Scientist: The target is a DUF4397 domain-containing protein from Kribbella, possibly just one domain of it, and the binder is an 81-residue minibinder.

Target: MDGQDSGVPVDAVRAGPGQFRLAAERVEIDLLFATGGQTFRVISRPVDIGSGRYLVTVAVVAGPGAGSQLTVQVQVGSRLNRGRP

Starting binder: MSEEEKRQRFYETLAILVNAMRKSEKAFMRAVKEIDDEGIEIFIEIGEEEMKSGKLENYSPEVRMNINKILVVLKEELKQR

Predicted starting complex, target first:
């Protein structure tokens, strides 16, 4: 009943076991993340386009289009699903 | 083609060319030669618009420095085709 000042951090409680919040230092080659039924791996050095946005080339390593590559924007602070190798 | 599609092609070309520039001048010029006329035209259109609107100030220092060189090179390439 007395957890008002020492309670579990809100972000830690709300973070699902399969998600993470994207930090700037994590935007790097080999980052894995999943969305829309696909899993992506970053394969290029990110291009910082400002305002926390990075352009990355990713390979689709699982799901529709596996084996293809595309360029996407990722936003620092967004929640991404963890990718599986 | 919609403005959203043009902007996506612009970003794709930007990422390709910046990464090629990071490797070498030879890699950069090779990447430029592989872009079709439409891709070059879209990049120039959007890049010029970004410059005129002042939106380049929102980009990283690396992109701001490189986008000017890229525009010059792409305009010259298109002119010679």
């Amino acid at each position: 009943m007395d957890g008002q000042d020492s309670g579990v951090p809100v972000d830690a409680v709300r973070a699902g076991p399969g998600q993470f919040r994207l930090a700037a230092e994590r935007v790097e080659i080999d980052l894995l993340f999943a969305t829309g039924g696909q899993t992506f791996r970053v394969i290029s050095r990110p291009v910082d386009i400002g305002s926390g946005r990075y352009l990355v080339t990713v390979a689709v390593v699982a799901g529709p289009g596996a084996g293809s590559q595309l360029t996407v924007q990722v936003q620092v602070g967004s929640r991404l699903n963890r990718g599986r190798p | 083609m919609s403005e959203e599609e043009k902007r996506q092609r612009f970003y794709e070309t930007l990422a390709i060319l910046v990464n090629a520039m990071r490797k070498s001048e030879k890699a950069f010029m090779r990447a430029v030669k592989e872009i079709d006329d439409e891709g070059i035209e879209i990049f120039i259109e959007i890049g010029e618009e970004e410059m005129k609107s002042g939106k380049l100030e929102n980009y990283s220092p690396e992109v701001r420095m490189n986008i000017n060189k890229i525009l010059v090179v792409l305009k010259e390439e298109l002119k010679q085709r």

Where do they meet?

Colleague: Mainly on target strands bearing V47, I49, L55 and T71, beside the R45 loop. The binder's first helix makes most of the contacts. Every structure and binding outcome here is a model's prediction, not a measurement.

Scientist: Taking the best design so far as the baseline, does L14P/V18H/N58Q hold the target more firmly?

Colleague: No, less firmly, by prediction. Binder V18 rests against target V47, while L14 grazes I49 and L55, and N58 skims I49 through S51. The variant can't be placed reliably. Proline may disrupt the first helix, but it isn't tested alone.

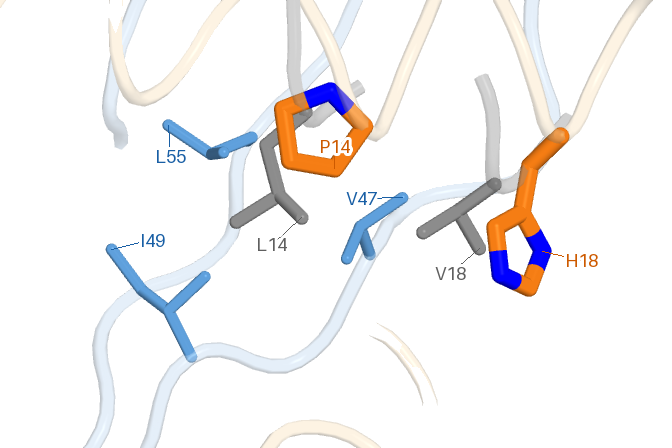
V18H and L14P overlaid on the earlier pose near target V47, I49 and L55, with old side chains gray, new ones orange and target residues blue. Dashes in these pictures mark polar contacts in a single prediction; only those that persist from model to model count as bonds in the text.

Scientist: Does Y11D/L14A/R22L damage binding?

Colleague: It does; predicted binding suffers. Binder Y11 covers target I49 and L55, and R22 hydrogen-bonds to the backbone of R45 and P46. No dependable pose emerges, though aspartate seems a poor replacement for a ring on hydrophobic surface.

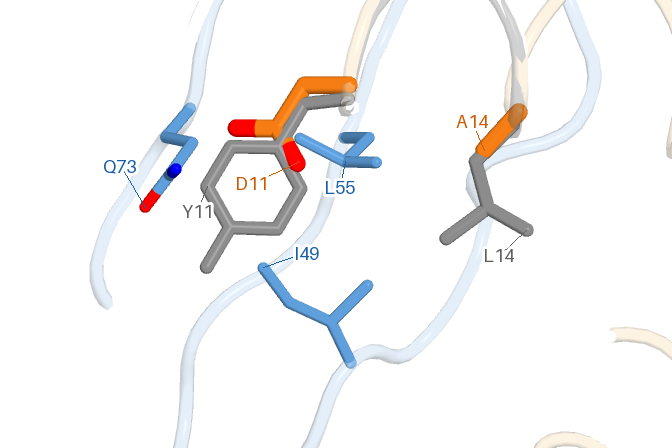
Y11D and L14A overlaid on the earlier pose near target I49, L55 and Q73.

Scientist: What does Q8N/N19I do to the strength of the complex?

Colleague: Weakens it, in the model. Binder Q8 has no persistent contact, while N19 hydrogen-bonds to target R45's backbone, which isoleucine's side chain cannot do. The pose is uncertain, leaving the cause open.

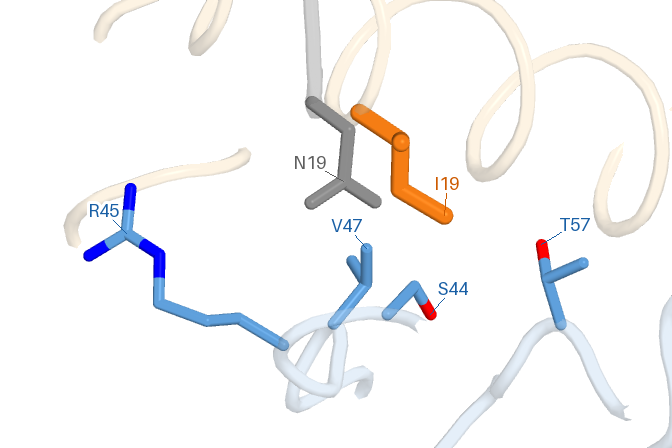
N19I beside target S44, R45, V47 and T57.

Scientist: What's the expected outcome of A15Y/N19I?

Colleague: Likely much improved. Binder A15 contacts only target L55, but tyrosine spans S44, R45, V47 and L55, hydrogen-bonding to S44 and R45's backbone. I19 trades its hydrogen bond for contact with V47. Binder E4 gains a salt bridge to target R14 and contacts with P17 and G18, while V18 and R22 loosen. Since N19I also appears in the previous variant, tyrosine plausibly drives the gain. Both substitutions enter the baseline.

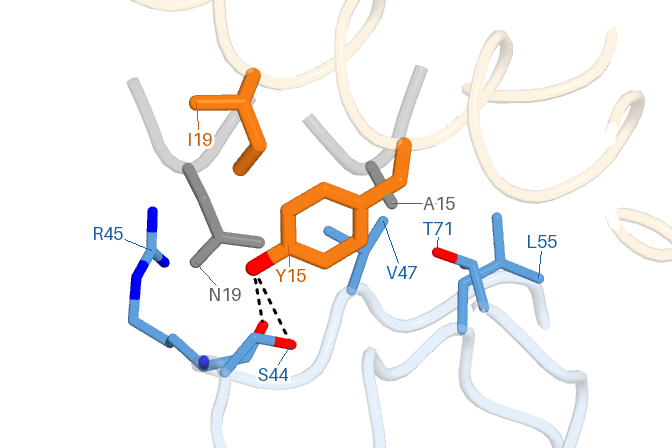
A15Y and N19I among target S44, R45, V47, L55 and T71.

Scientist: Does Q8N/N58S give a firmer hold?

Colleague: No, a looser one is predicted. Binder Q8 now lies against target L70, which the shorter asparagine hardly reaches. S58 hydrogen-bonds to target R53, its backbone bond moving from R53 to S51. E4 loses its contacts, perhaps the greater cost.

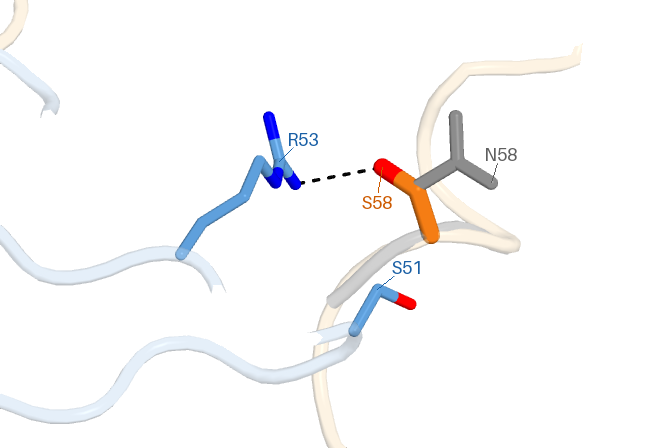
N58S near target S51 and R53.

Scientist: Is R7M/N58S/V63I harmful?

Colleague: It isn't; modelled binding improves. Binder S58 keeps the backbone hydrogen bond to target R53 and adds another bond to it. M7 still meets P17, and I63, in the fourth helix, still meets I49; both are hydrophobic pairings. No substitution earns sole credit, and all three join the baseline.

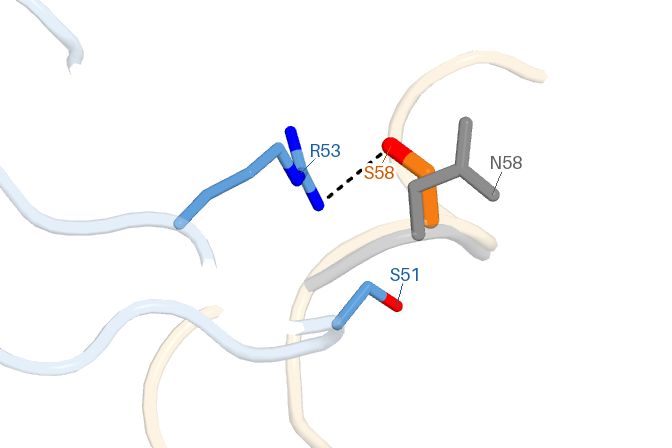
N58S with target S51 and R53.

Scientist: How does E4Q/E12Y/Y15H affect the complex?

Colleague: It's predicted to weaken it greatly. Neutral Q4 loses the salt bridge to target R14 and its hold on P17 and G18, and binder E3 and M7 leave P17 too. H15 keeps both hydrogen bonds but lies less closely against R45. Position 12 only brushes T71 either way. The helix's start appears to come loose.

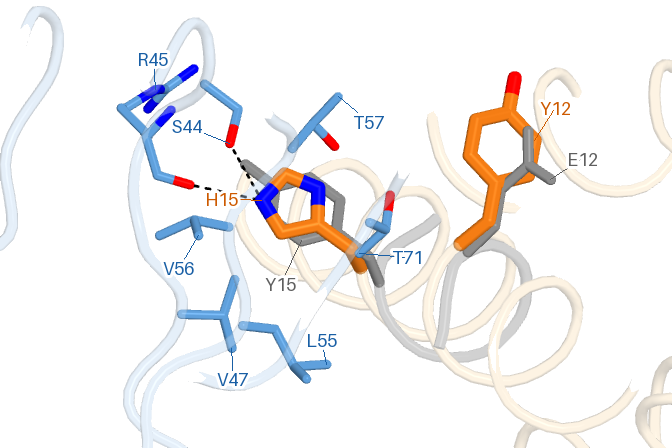
Y15H and E12Y near target S44, R45, V47, L55 and T71.

Scientist: What should we expect from E3Q/L14N?

Colleague: Likely severe impairment. In the baseline, binder E3 touches target P17 and L14 sits against L55. The variant has no trustworthy pose, but polar asparagine would plausibly suit that leucine poorly.

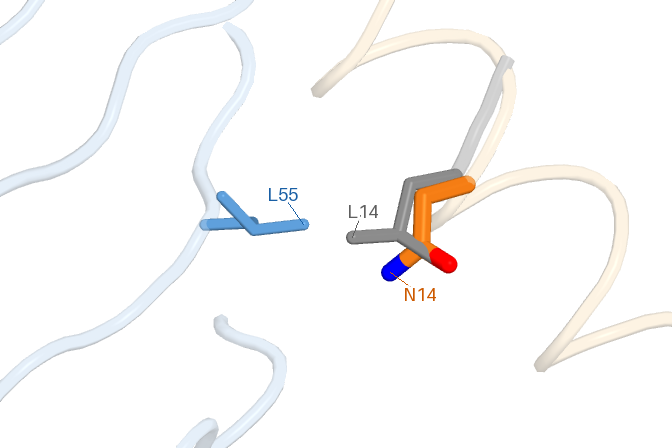
L14N overlaid on the earlier pose beside target L55.

Scientist: Is the target bound more firmly with E3W/Y59A?

Colleague: No, far less firmly in the prediction. W3 meets target P17 as glutamate does. Alanine in the binder's loop scarcely reaches target I49, so losing Y59's broad ring is a possible cause.

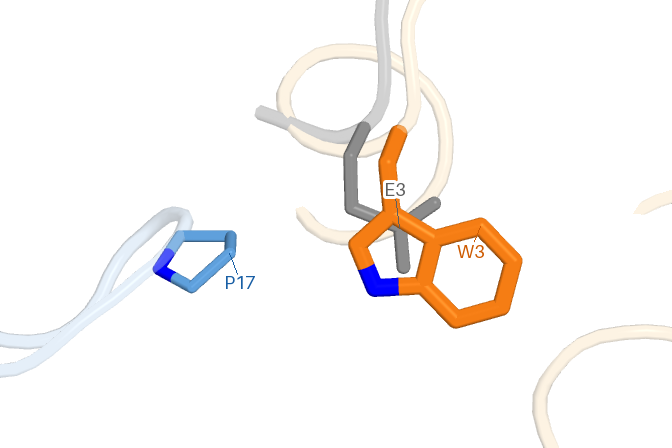
E3W beside target P17.

Scientist: Does Y11M/Y15R hurt binding?

Colleague: It does; computed binding suffers badly. Baseline Y11 spans target G18, Q19, L55 and T71 through Q73, hydrogen-bonding to Q19 and Q73. Methionine keeps only L55 and T71. R15 retains the bond to R45's backbone but loses the one to S44, and binder E3 and E4 slip from P17. Flexible chains seem poor stand-ins for these rings.

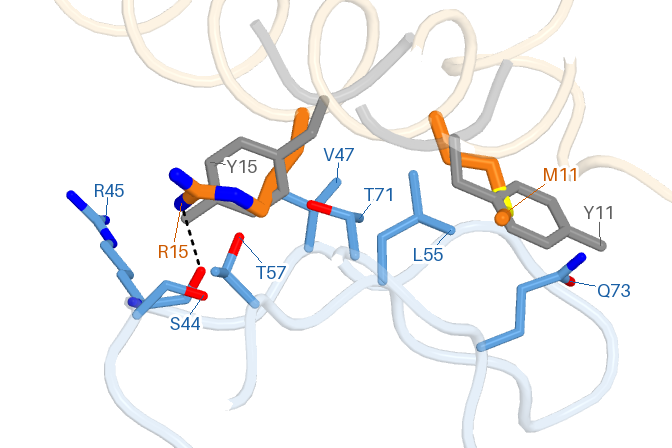
Y11M and Y15R among target S44, R45, V47, L55, T71 and Q73.

Scientist: What does R22D/Y59E do to binding strength?

Colleague: Reduces it sharply, the model suggests. Binder R22 only skims target V47 and D48, while Y59 covers I49. The variant's placement is unresolved, but acids might be unwelcome near acidic D48 and hydrophobic I49.

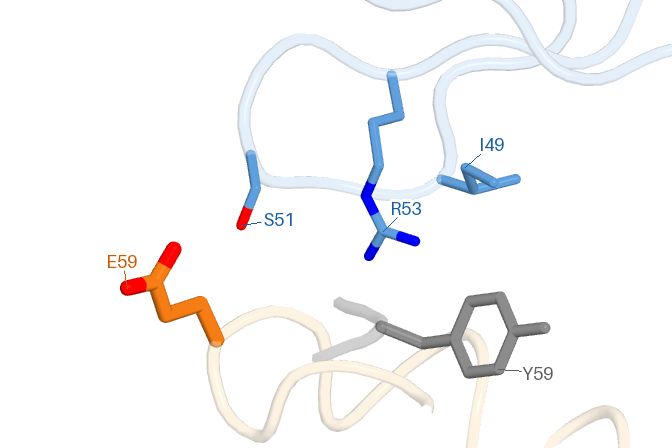
Y59E overlaid on the earlier pose near target I49, S51 and R53.

Scientist: What's the forecast for E12R/V18E?

Colleague: Likely far weaker than the baseline. Position 12 remains marginal at target T71. E18 presses closer to target V47 than valine does, and binder Y15 loses some contact with R45. Putting a charge against V47 may be costly.

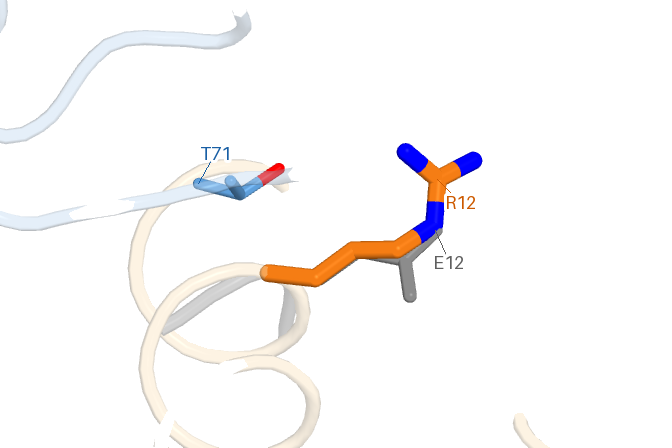
E12R beside target T71.

Scientist: Does E12Q/L14V tighten the hold?

Colleague: No, it's expected to loosen it. Q12 still grazes target T71, and V14 still meets L55. The contacts don't explain this, though valine is shorter and less suited to helices than leucine.

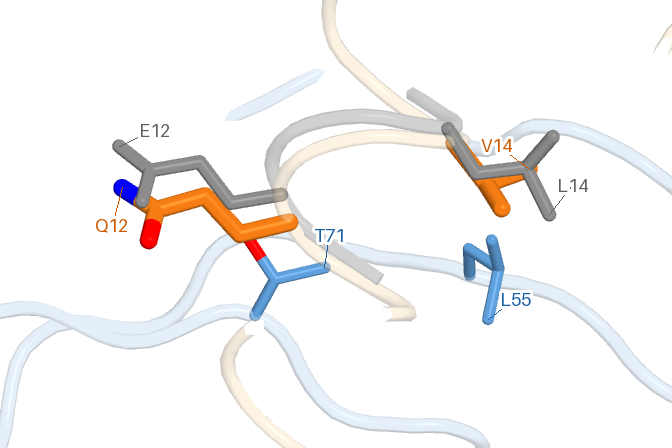
L14V and E12Q near target L55 and T71.

Scientist: Is binding damaged by M7E/R22H/I63A?

Colleague: It is, heavily, by prediction. E7 stays against target P17 and A63 against I49, while H22 loses arginine's faint contacts. With so little changed, reduced hydrophobic surface at 7 and 63 is only a guess.

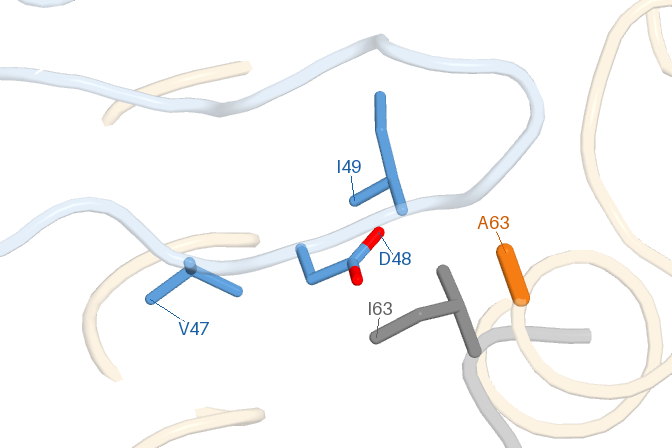
I63A near target V47, D48 and I49.

Scientist: What effect does Q8Y/Y15H/E50Q have on the complex?

Colleague: It weakens in the model. Y8 adds target G18 and V72 to its L70 contact, and position 50, in the third helix, has no lasting contact either way. This time H15 loses both hydrogen bonds, and E4 loses its bond to G18's backbone. Those losses may outweigh the added contact.

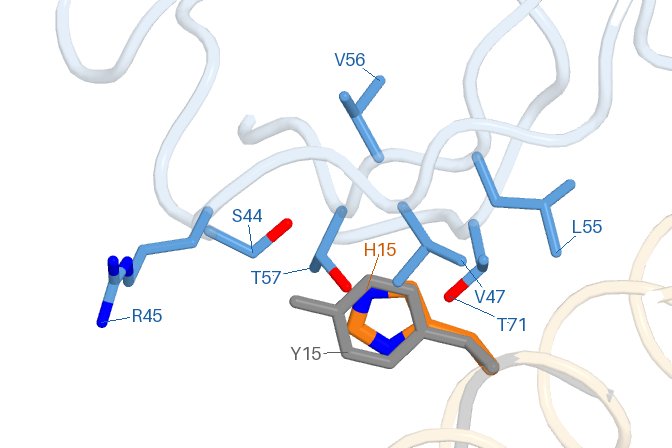
Y15H among target S44, R45, V47, L55 and T71.

Scientist: What's expected of E4Y/Y11L/Y15F?

Colleague: Likely much weaker binding. Y4 forfeits the salt bridge to target R14, and L11 keeps only L55. F15 stays on V47 and L55 and reaches V56, T57 and T71, but lacks the hydroxyl for tyrosine's hydrogen bonds. Binder E3, M7 and Q8 also detach. Hydrophobic contact alone appears insufficient.

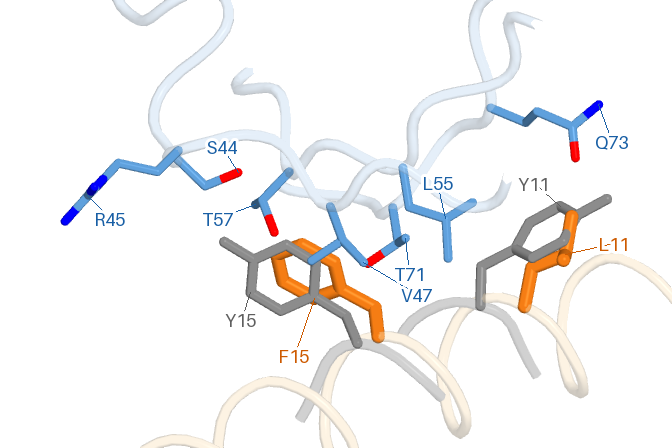
Y15F and Y11L among target S44, R45, V47, L55, T71 and Q73.

Scientist: Which design comes out best?

Colleague: The one carrying R7M/A15Y/N19I/N58S/V63I, with a confidently modelled interface and far better predicted binding than the start.

Its sequence: MSEEEKMQRFYETLYILVIAMRKSEKAFMRAVKEIDDEGIEIFIEIGEEEMKSGKLESYSPEIRMNINKILVVLKEELKQR

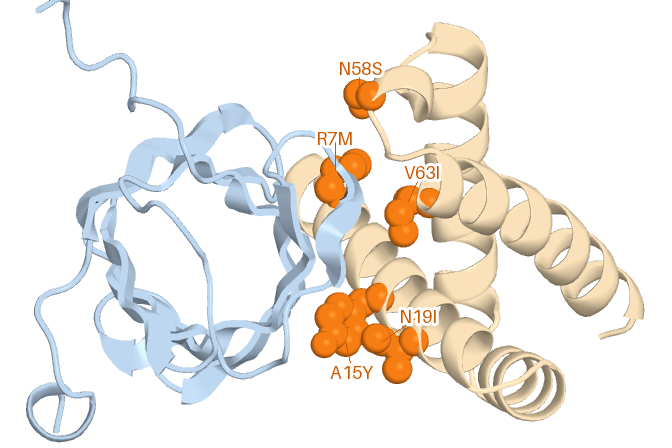
The whole final complex, target pale blue and binder pale orange, with side chains that differ from the start as orange spheres.

Scientist: So what does this target want from a binder?

Colleague: The predictions favor tyrosines at binder positions 11 and 15, with rings over target L55 and hydrogen bonds to Q19 and Q73, and to S44 and R45's backbone, respectively. They favor glutamate at 4 for target R14, and hydrophobic partners for the nonpolar residues: M7 for P17, L14 for L55, I19 for V47, and Y59 and I63 for I49. Binder Q8 reaches target L70, S58 hydrogen-bonds to R53, and S60 pairs backbones with I49.

They disfavor replacing those tyrosines, removing the charge at 4, shortening 8, 14 or 63, and adding charge against V47 or I49. Because the substitutions always come in groups, each single-position preference remains an inference.